Interviewer: The target is the general stress protein FMN-binding split barrel domain-containing protein from Hyphomicrobiales.

Target sequence: MSNDDTRDQDRVWDLMKKIGFAMLVTRDGDRLRARPMSAYLARDENMVYFLTDARHHKDEEIARSPQVNLSFADASSQKYVSITGTAAISNDRGKIRELFTTTAKAWWDSAEDPNIRLLRITPDDAEFWDSPGTVVSYVKMAAAAVTGTRPDVGDNRKVAM

Starting minibinder: MDQAEYDALLKRRKRIFDQMEALATEMIEQPGKNPKARGLRMLALMAQANAVHRRMKALEAEQ

Predicted structure:
């Protein structure tokens, strides 16, 4: 197993952490919709979480089209990450309480607000831009590797992570 | 950490995010209206959000 693959995955997590928020892109019928959301990065779980509001209809959009994109961008440093991922909406109150921090109080008064939902994104793969001059890098983010397909050593082709 | 500054940054980030979402919705619902001005405004809002994030992280590190 190449340290370069692990290094690229680490770099993606570092960039997402430095940028801190993403435009979440979902499919709404025949249209794409995007909005900024603060990411809760769970590197140890290989997951990206968001807290969202059930009144905003994301549950139905995601149930019909769970493929999403997360676009992290910092134009001042010319750092970008594009995540292809698989989304699920959950009412897991334990996880919601765990993630509910002072930052969430800008939107809800309490972790017990019944409108709060957990948006869970499994990253499937990523493309990232780490410098001016536009060398894009591609890396598998491991959802399919967790589910049973092991990437070959040294293989950076698109394989489910 | 300066908690008053951190709380102000949280409120500022929410305002920026609200403006970004409103602008994105406007662009979808009124396609083709002022595309250069809207693109420049979105870039400015994103730059502001990035700066707020960096300042919040710096305050968190001063703990």
């Amino acid at each position: 197993m190449s340290n370069d693959d692990t290094r690229d995955q680490d770099r993606v997590w570092d960039l997402m952490k430095k940028i801190g928020f993403a435009m979440l892109v979902t499919r709404d019928g025949d249209r794409l919709r995007a909005r900024p959301m603060s990411a809760y990065l769970a590197r140890d779980e290989n997951m990206v979480y968001f807290l969202t509001d059930a009144r905003h209809h994301k549950d139905e959009e995601i149930a019909r089209s769970p493929q999403v994109n997360l676009s992290f961008a910092d134009a001042s440093s010319q750092k970008y990450v594009s995540i292809t991922g698989t989304a699920a909406i959950s009412n897991d109150r334990g996880k919601i309480r765990e993630l509910f921090t002072t930052t969430a109080k800008a939107w809800w008064d309490s972790a017990e607000d019944p409108n709060i939902r957990l948006l869970r994104i499994t990253p499937d793969d990523a493309e990232f831009w780490d410098s001016p001059g536009t060398v894009v890098s591609y890396v598998k983010m491991a959802a399919a590797a967790v589910t049973g397909t092991r990437p070959d050593v040294g293989d950076n082709r698109k394989v489910a992570m | 950490m300066d908690q008053a500054e951190y709380d102000a940054l949280l409120k500022r980030r929410k305002r920026i995010f609200d403006q970004m979402e409103a602008l994105a919705t406007e662009m979808i619902e009124q396609p083709g209206k002022n595309p250069k001005a809207r693109g420049l405004r979105m870039l400015a809002l994103m730059a502001q959000a990035n700066a707020v994030h960096r300042r919040m992280k710096a305050l968190e590190a001063e703990q």

Designer: All the structures and binding effects discussed here are computed predictions, not measurements.

Interviewer: The first trial is H53->Y. Binder H53, on helix 2, hydrogen-bonds to the backbone of target K17 and K18 and rests against I19 and G20. Does this swap gain affinity?

Designer: Yes, predicted affinity improves. Tyrosine keeps the bond to target K17 and lies against K18, I19 and G20, so its larger ring may cover this stretch better. This becomes the parent, the best design so far, on which further swaps are made.

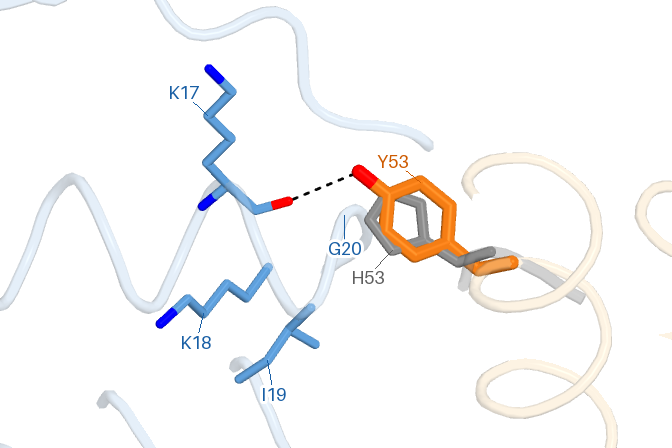
Binder swap H53->Y is shown with the old side chain gray, the new one orange, and target K17, K18, I19 and G20 blue. Only one of the repeated predictions is pictured each time, with dashes for its possible hydrogen bonds; the text goes by what most predictions agree on, which may be fewer bonds.

Interviewer: Binder I28, on helix 1, touches target R31 and R33, and its backbone hydrogen-bonds to R31. How does I28->E affect the favourability of binding?

Designer: It is predicted to go down, so the parent stays. Glutamate cannot be placed reliably, which leaves the cause unclear.

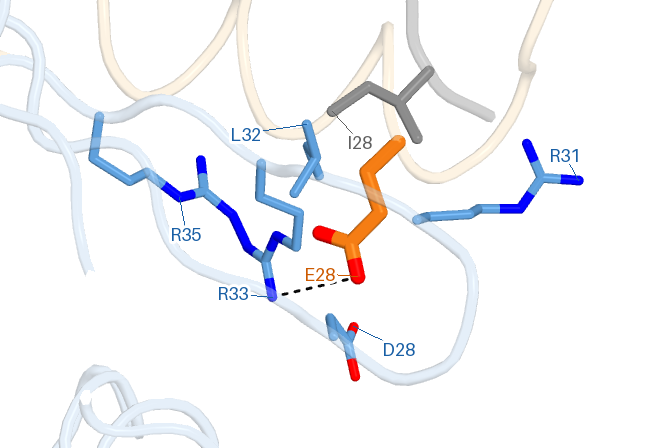
I28->E is shown beside target R31, L32 and R33.

Interviewer: Binder F17, on helix 1, sits against target F21, P36, M37 and W107. Does F17->P favour or disfavour binding?

Designer: It strongly disfavours predicted binding and is dropped. The modelled arrangement is uncertain, but proline removes the aromatic ring and probably disrupts the helix.

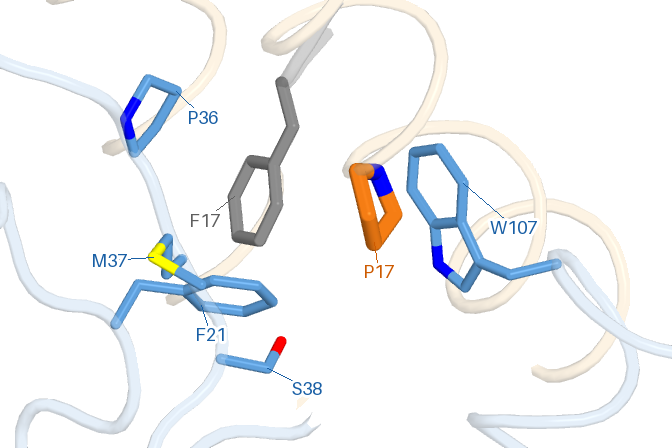
F17->P is shown with target F21, P36, M37 and W107.

Interviewer: Binder M46, on helix 2, only grazes target F21 and A73. Where does M46->F stand relative to the parent?

Designer: Ahead in predicted binding, and it is carried forward. Phenylalanine settles against target F21, M23 and A73, probably filling a hydrophobic patch that methionine hardly covers.

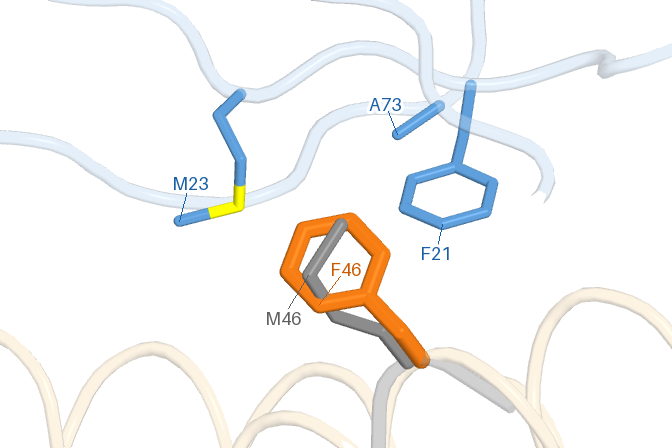
M46->F is shown with target F21, M23 and A73.

Interviewer: Evaluate I28->E on this new parent, where isoleucine still touches target R31 and R33 and bonds to R31 through its backbone.

Designer: It probably underperforms the parent, which stays. Glutamate keeps the backbone bond, forms a salt bridge with target R33 and hydrogen-bonds to the backbone of A34, but loses packing against R31. The polar gains may not repay the cost of stripping water from a charge.

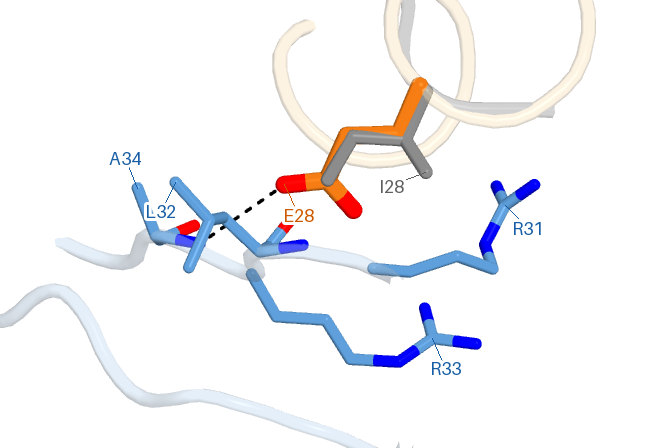
I28->E is shown near target R31, R33 and A34.

Interviewer: Binder R13, on helix 1, hydrogen-bonds to target S38 and the backbone of G20. Binder G39 and A44, on helix 2, make no lasting contact. Do R13->Q, G39->E and A44->G together gain affinity?

Designer: Yes, computed affinity improves, and all three are kept. Glutamine only brushes target S38, and the other two still make no lasting contact. The contacts don't explain the gain, and no single swap can take credit.

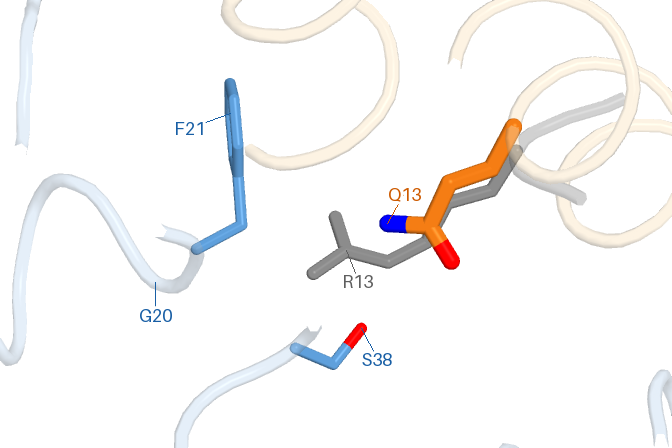
R13->Q is shown with target G20, F21 and S38.

Interviewer: On helix 1, binder K14 touches target W107, binder E21 touches target R35, and binder E29 forms a salt bridge with target R33. How do K14->R, E21->Q and E29->M together affect the favourability of binding?

Designer: It falls sharply in the prediction, so none is kept. Arginine adds a bond to the backbone of target A106, glutamine still meets R35, and methionine touches R31. The salt bridge disappears, as does binder F17's contact with target W107. Removing two acids beside target arginines may be costly, though the swaps aren't separated.

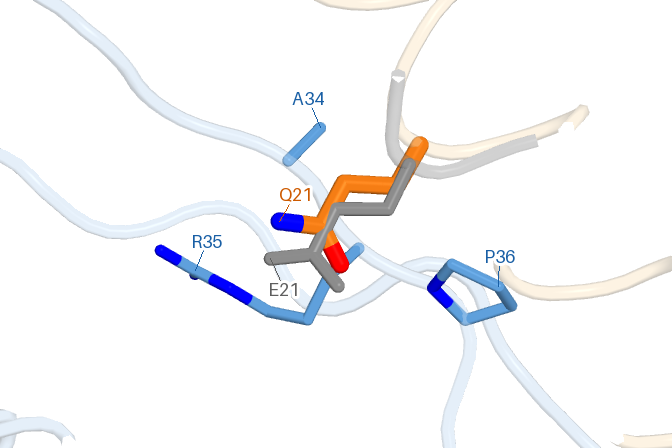
E21->Q is shown beside target A34, R35 and P36.

Interviewer: In the current parent, binder I28 leans on target R33 and retains its backbone bond to R31. Does I28->E favour binding here?

Designer: It disfavours modelled binding and is dropped again. Glutamate forms salt bridges with target R31 and R33 but loses the backbone bond. This position seems to prefer nonpolar packing despite the nearby charges.

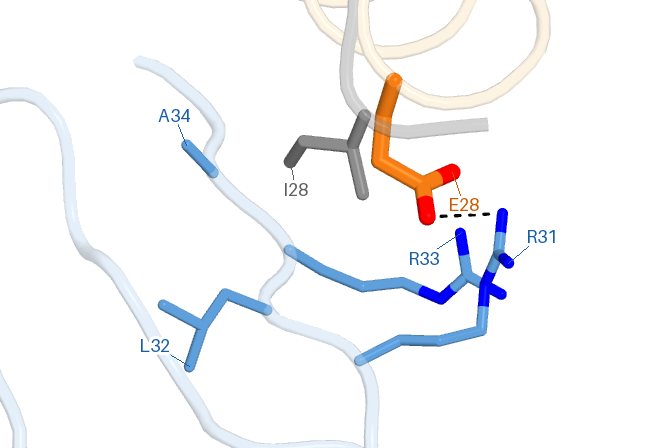
I28->E is shown with target R31, L32, R33 and A34.

Interviewer: Binder Y53 bonds to the backbone of target K17 and touches K18, I19 and G20. Where does Y53->F stand?

Designer: Behind the parent in predicted binding, so tyrosine stays. Phenylalanine still covers target I19 and G20 but loses K17 and K18, suggesting that the hydroxyl helps anchor the ring.

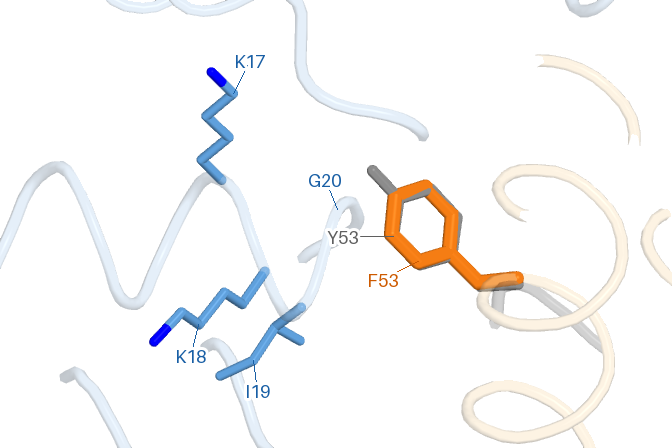
Y53->F is shown with target K17, K18, I19 and G20.

Interviewer: Binder R41, on helix 2, has no persistent contact with the target. Evaluate R41->K.

Designer: It probably matches the parent, which is retained. Lysine doesn't engage the target either, and it preserves the charge, which may explain the tolerance.

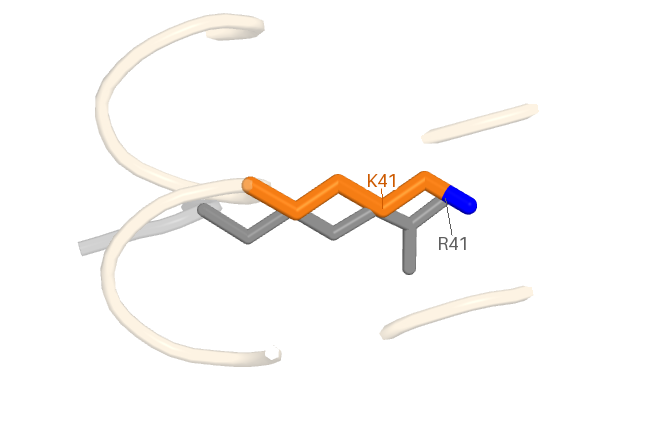
R41->K is shown with no target residue near enough to draw.

Interviewer: On helix 1, binder A8 makes no lasting contact and T25 skims target R33. On helix 2, binder L43 grazes target A75. Do A8->R, T25->D and L43->D together gain affinity?

Designer: No, predicted affinity is about unchanged, and the parent stays. Binder D25 forms a salt bridge with target R33, while binder R8 and D43 have no stable partners. Binder N50 gains contact with target F21 but loses its bond to A75, so gains and losses may cancel.

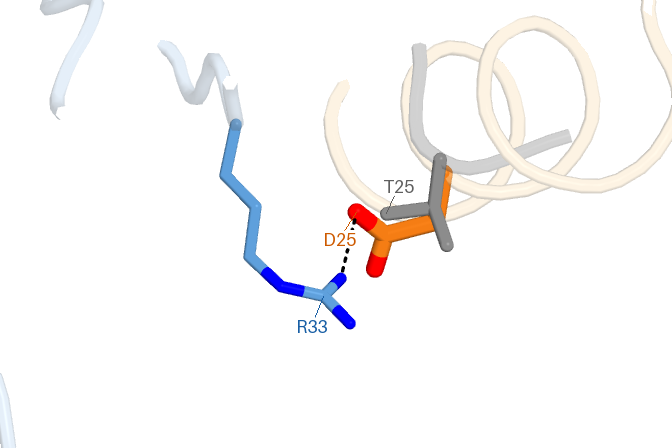
T25->D is shown beside target R33.

Interviewer: Binder A49, on helix 2, lies against target F21. How does A49->S affect the favourability of binding?

Designer: It is computed to go down, so alanine stays. Serine still meets target F21, but its hydroxyl probably suits that nonpolar ring less well. Elsewhere, binder E29 loses its salt bridge with target R33.

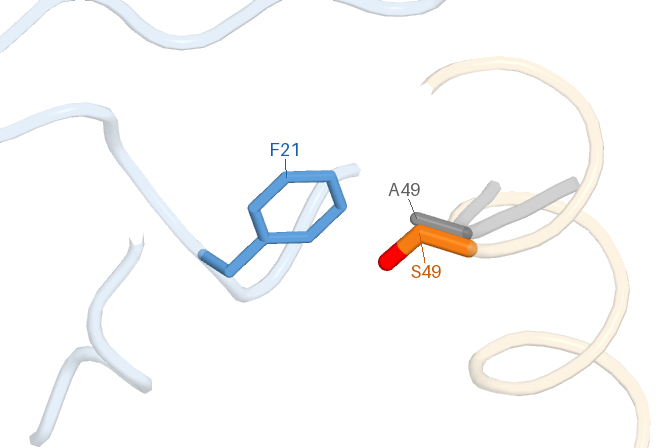
A49->S is shown beside target F21.

Interviewer: Binder L43 makes only glancing contact with target A75. Does L43->D alone favour or disfavour binding?

Designer: It favours predicted binding and joins the parent. Aspartate merely brushes target A75 and Y138, but binder E39 now hydrogen-bonds to target S137, and binder M20 and M42 reach target M23. The benefit may come from a shift in seating, which its earlier companion swaps perhaps prevent.

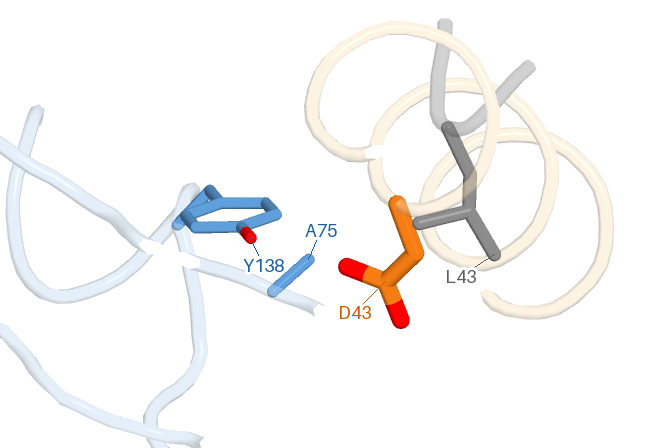
L43->D is shown with target A75 and Y138.

Interviewer: Binder F46 nestles among target F21, M23, A73 and Y138. Where does F46->M stand?

Designer: Far behind the parent in predicted binding, so phenylalanine stays. Methionine only grazes target F21 and A73, while binder M20 loses target M23 and binder E39 loses target S137. This supports the ring's role as a hydrophobic anchor.

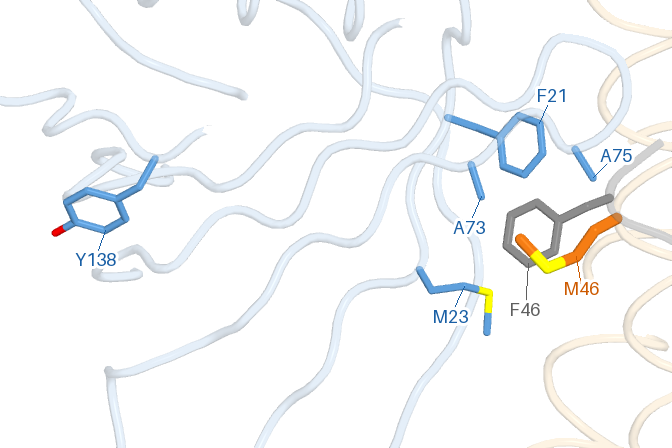
F46->M is shown among target F21, M23, A73 and Y138.

Interviewer: Binder E21 lies along target R35. Evaluate E21->D.

Designer: It probably underperforms the parent by a wide margin and is dropped. Aspartate still touches target R35, but binder M20, I28 and E39 lose contacts with target M23, L32 and S137, respectively. Since the charge is unchanged, glutamate's length seems to matter.

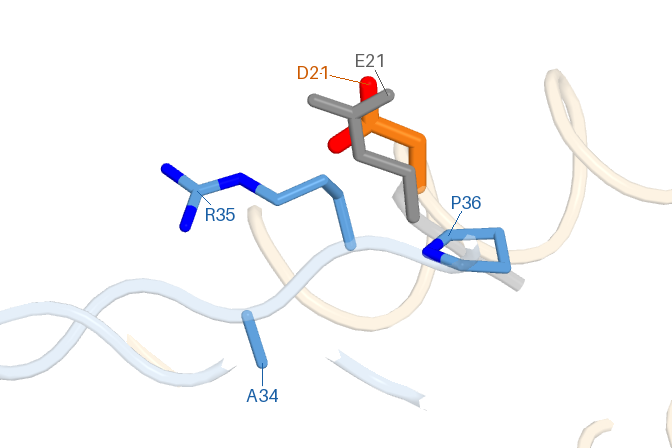
E21->D is shown with target A34, R35 and P36.

Interviewer: Binder L10, on helix 1, rests on target T103. Does L10->M gain affinity?

Designer: No, it reduces predicted affinity, so leucine stays. Methionine only skims target T102, T103 and A106. Branched leucine may fit more snugly than this flexible chain.

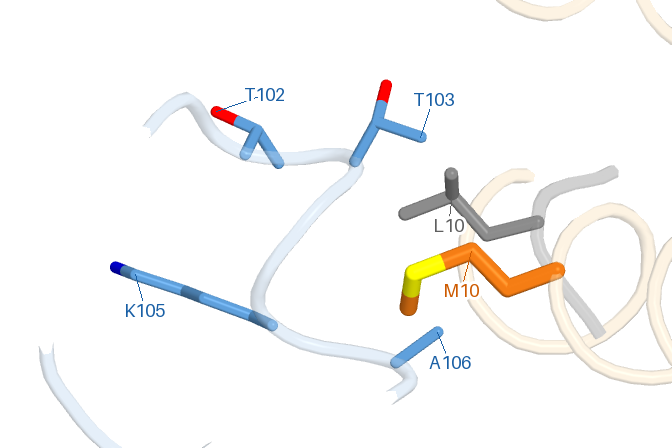
L10->M is shown near target T102, T103 and A106.

Interviewer: Binder N50, on helix 2, hydrogen-bonds to the backbone of target A73 and A75 and touches D74. How does N50->K affect the favourability of binding?

Designer: It drops steeply in the prediction, so asparagine stays. There is no dependable structure for the variant, but long, charged lysine probably cannot reproduce the short amide's bonds.

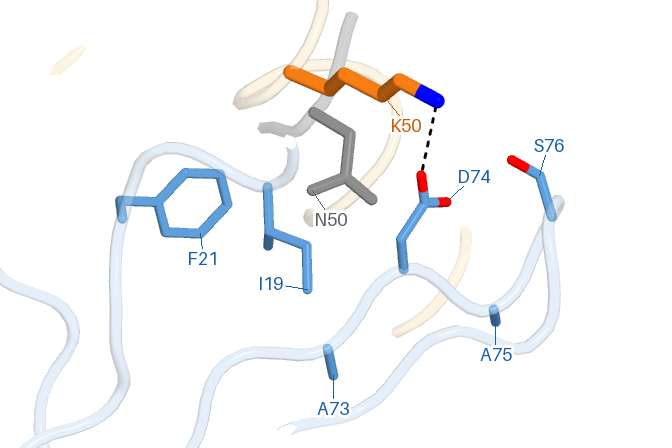
N50->K is shown with target A73, D74 and A75.

Interviewer: Which design is best overall?

Designer: The one carrying R13->Q, G39->E, L43->D, A44->G, M46->F and H53->Y. It is predicted to bind far better than the start, with a confidently modelled interface.

Final sequence: MDQAEYDALLKRQKRIFDQMEALATEMIEQPGKNPKARELRMDGLFAQANAVYRRMKALEAEQ

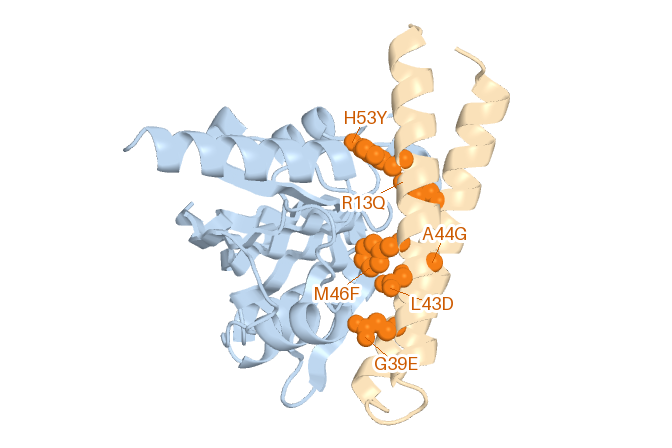
The final complex is shown with the target pale blue, the binder pale orange and side chains that differ from the start as orange spheres.

Interviewer: What does this target want from a binder?

Designer: The predictions favour nonpolar cover around target F21, M23 and P36, supplied by the binder's aromatic F17 and F46, small A49, and M20 and M42. They also favour branched hydrophobic side chains at binder L10 and I28, and hydrogen bonds to the target backbone from N50's amide and Y53's hydroxyl.

Acids seem to help selectively. Binder E21 and E29 sit by target arginines, and aspartate at binder position 43 appears to help indirectly. The predictions argue against glutamate at 28, proline at 17, methionine at 10 or 46, serine at 49, lysine at 50 and a shorter acid at 21.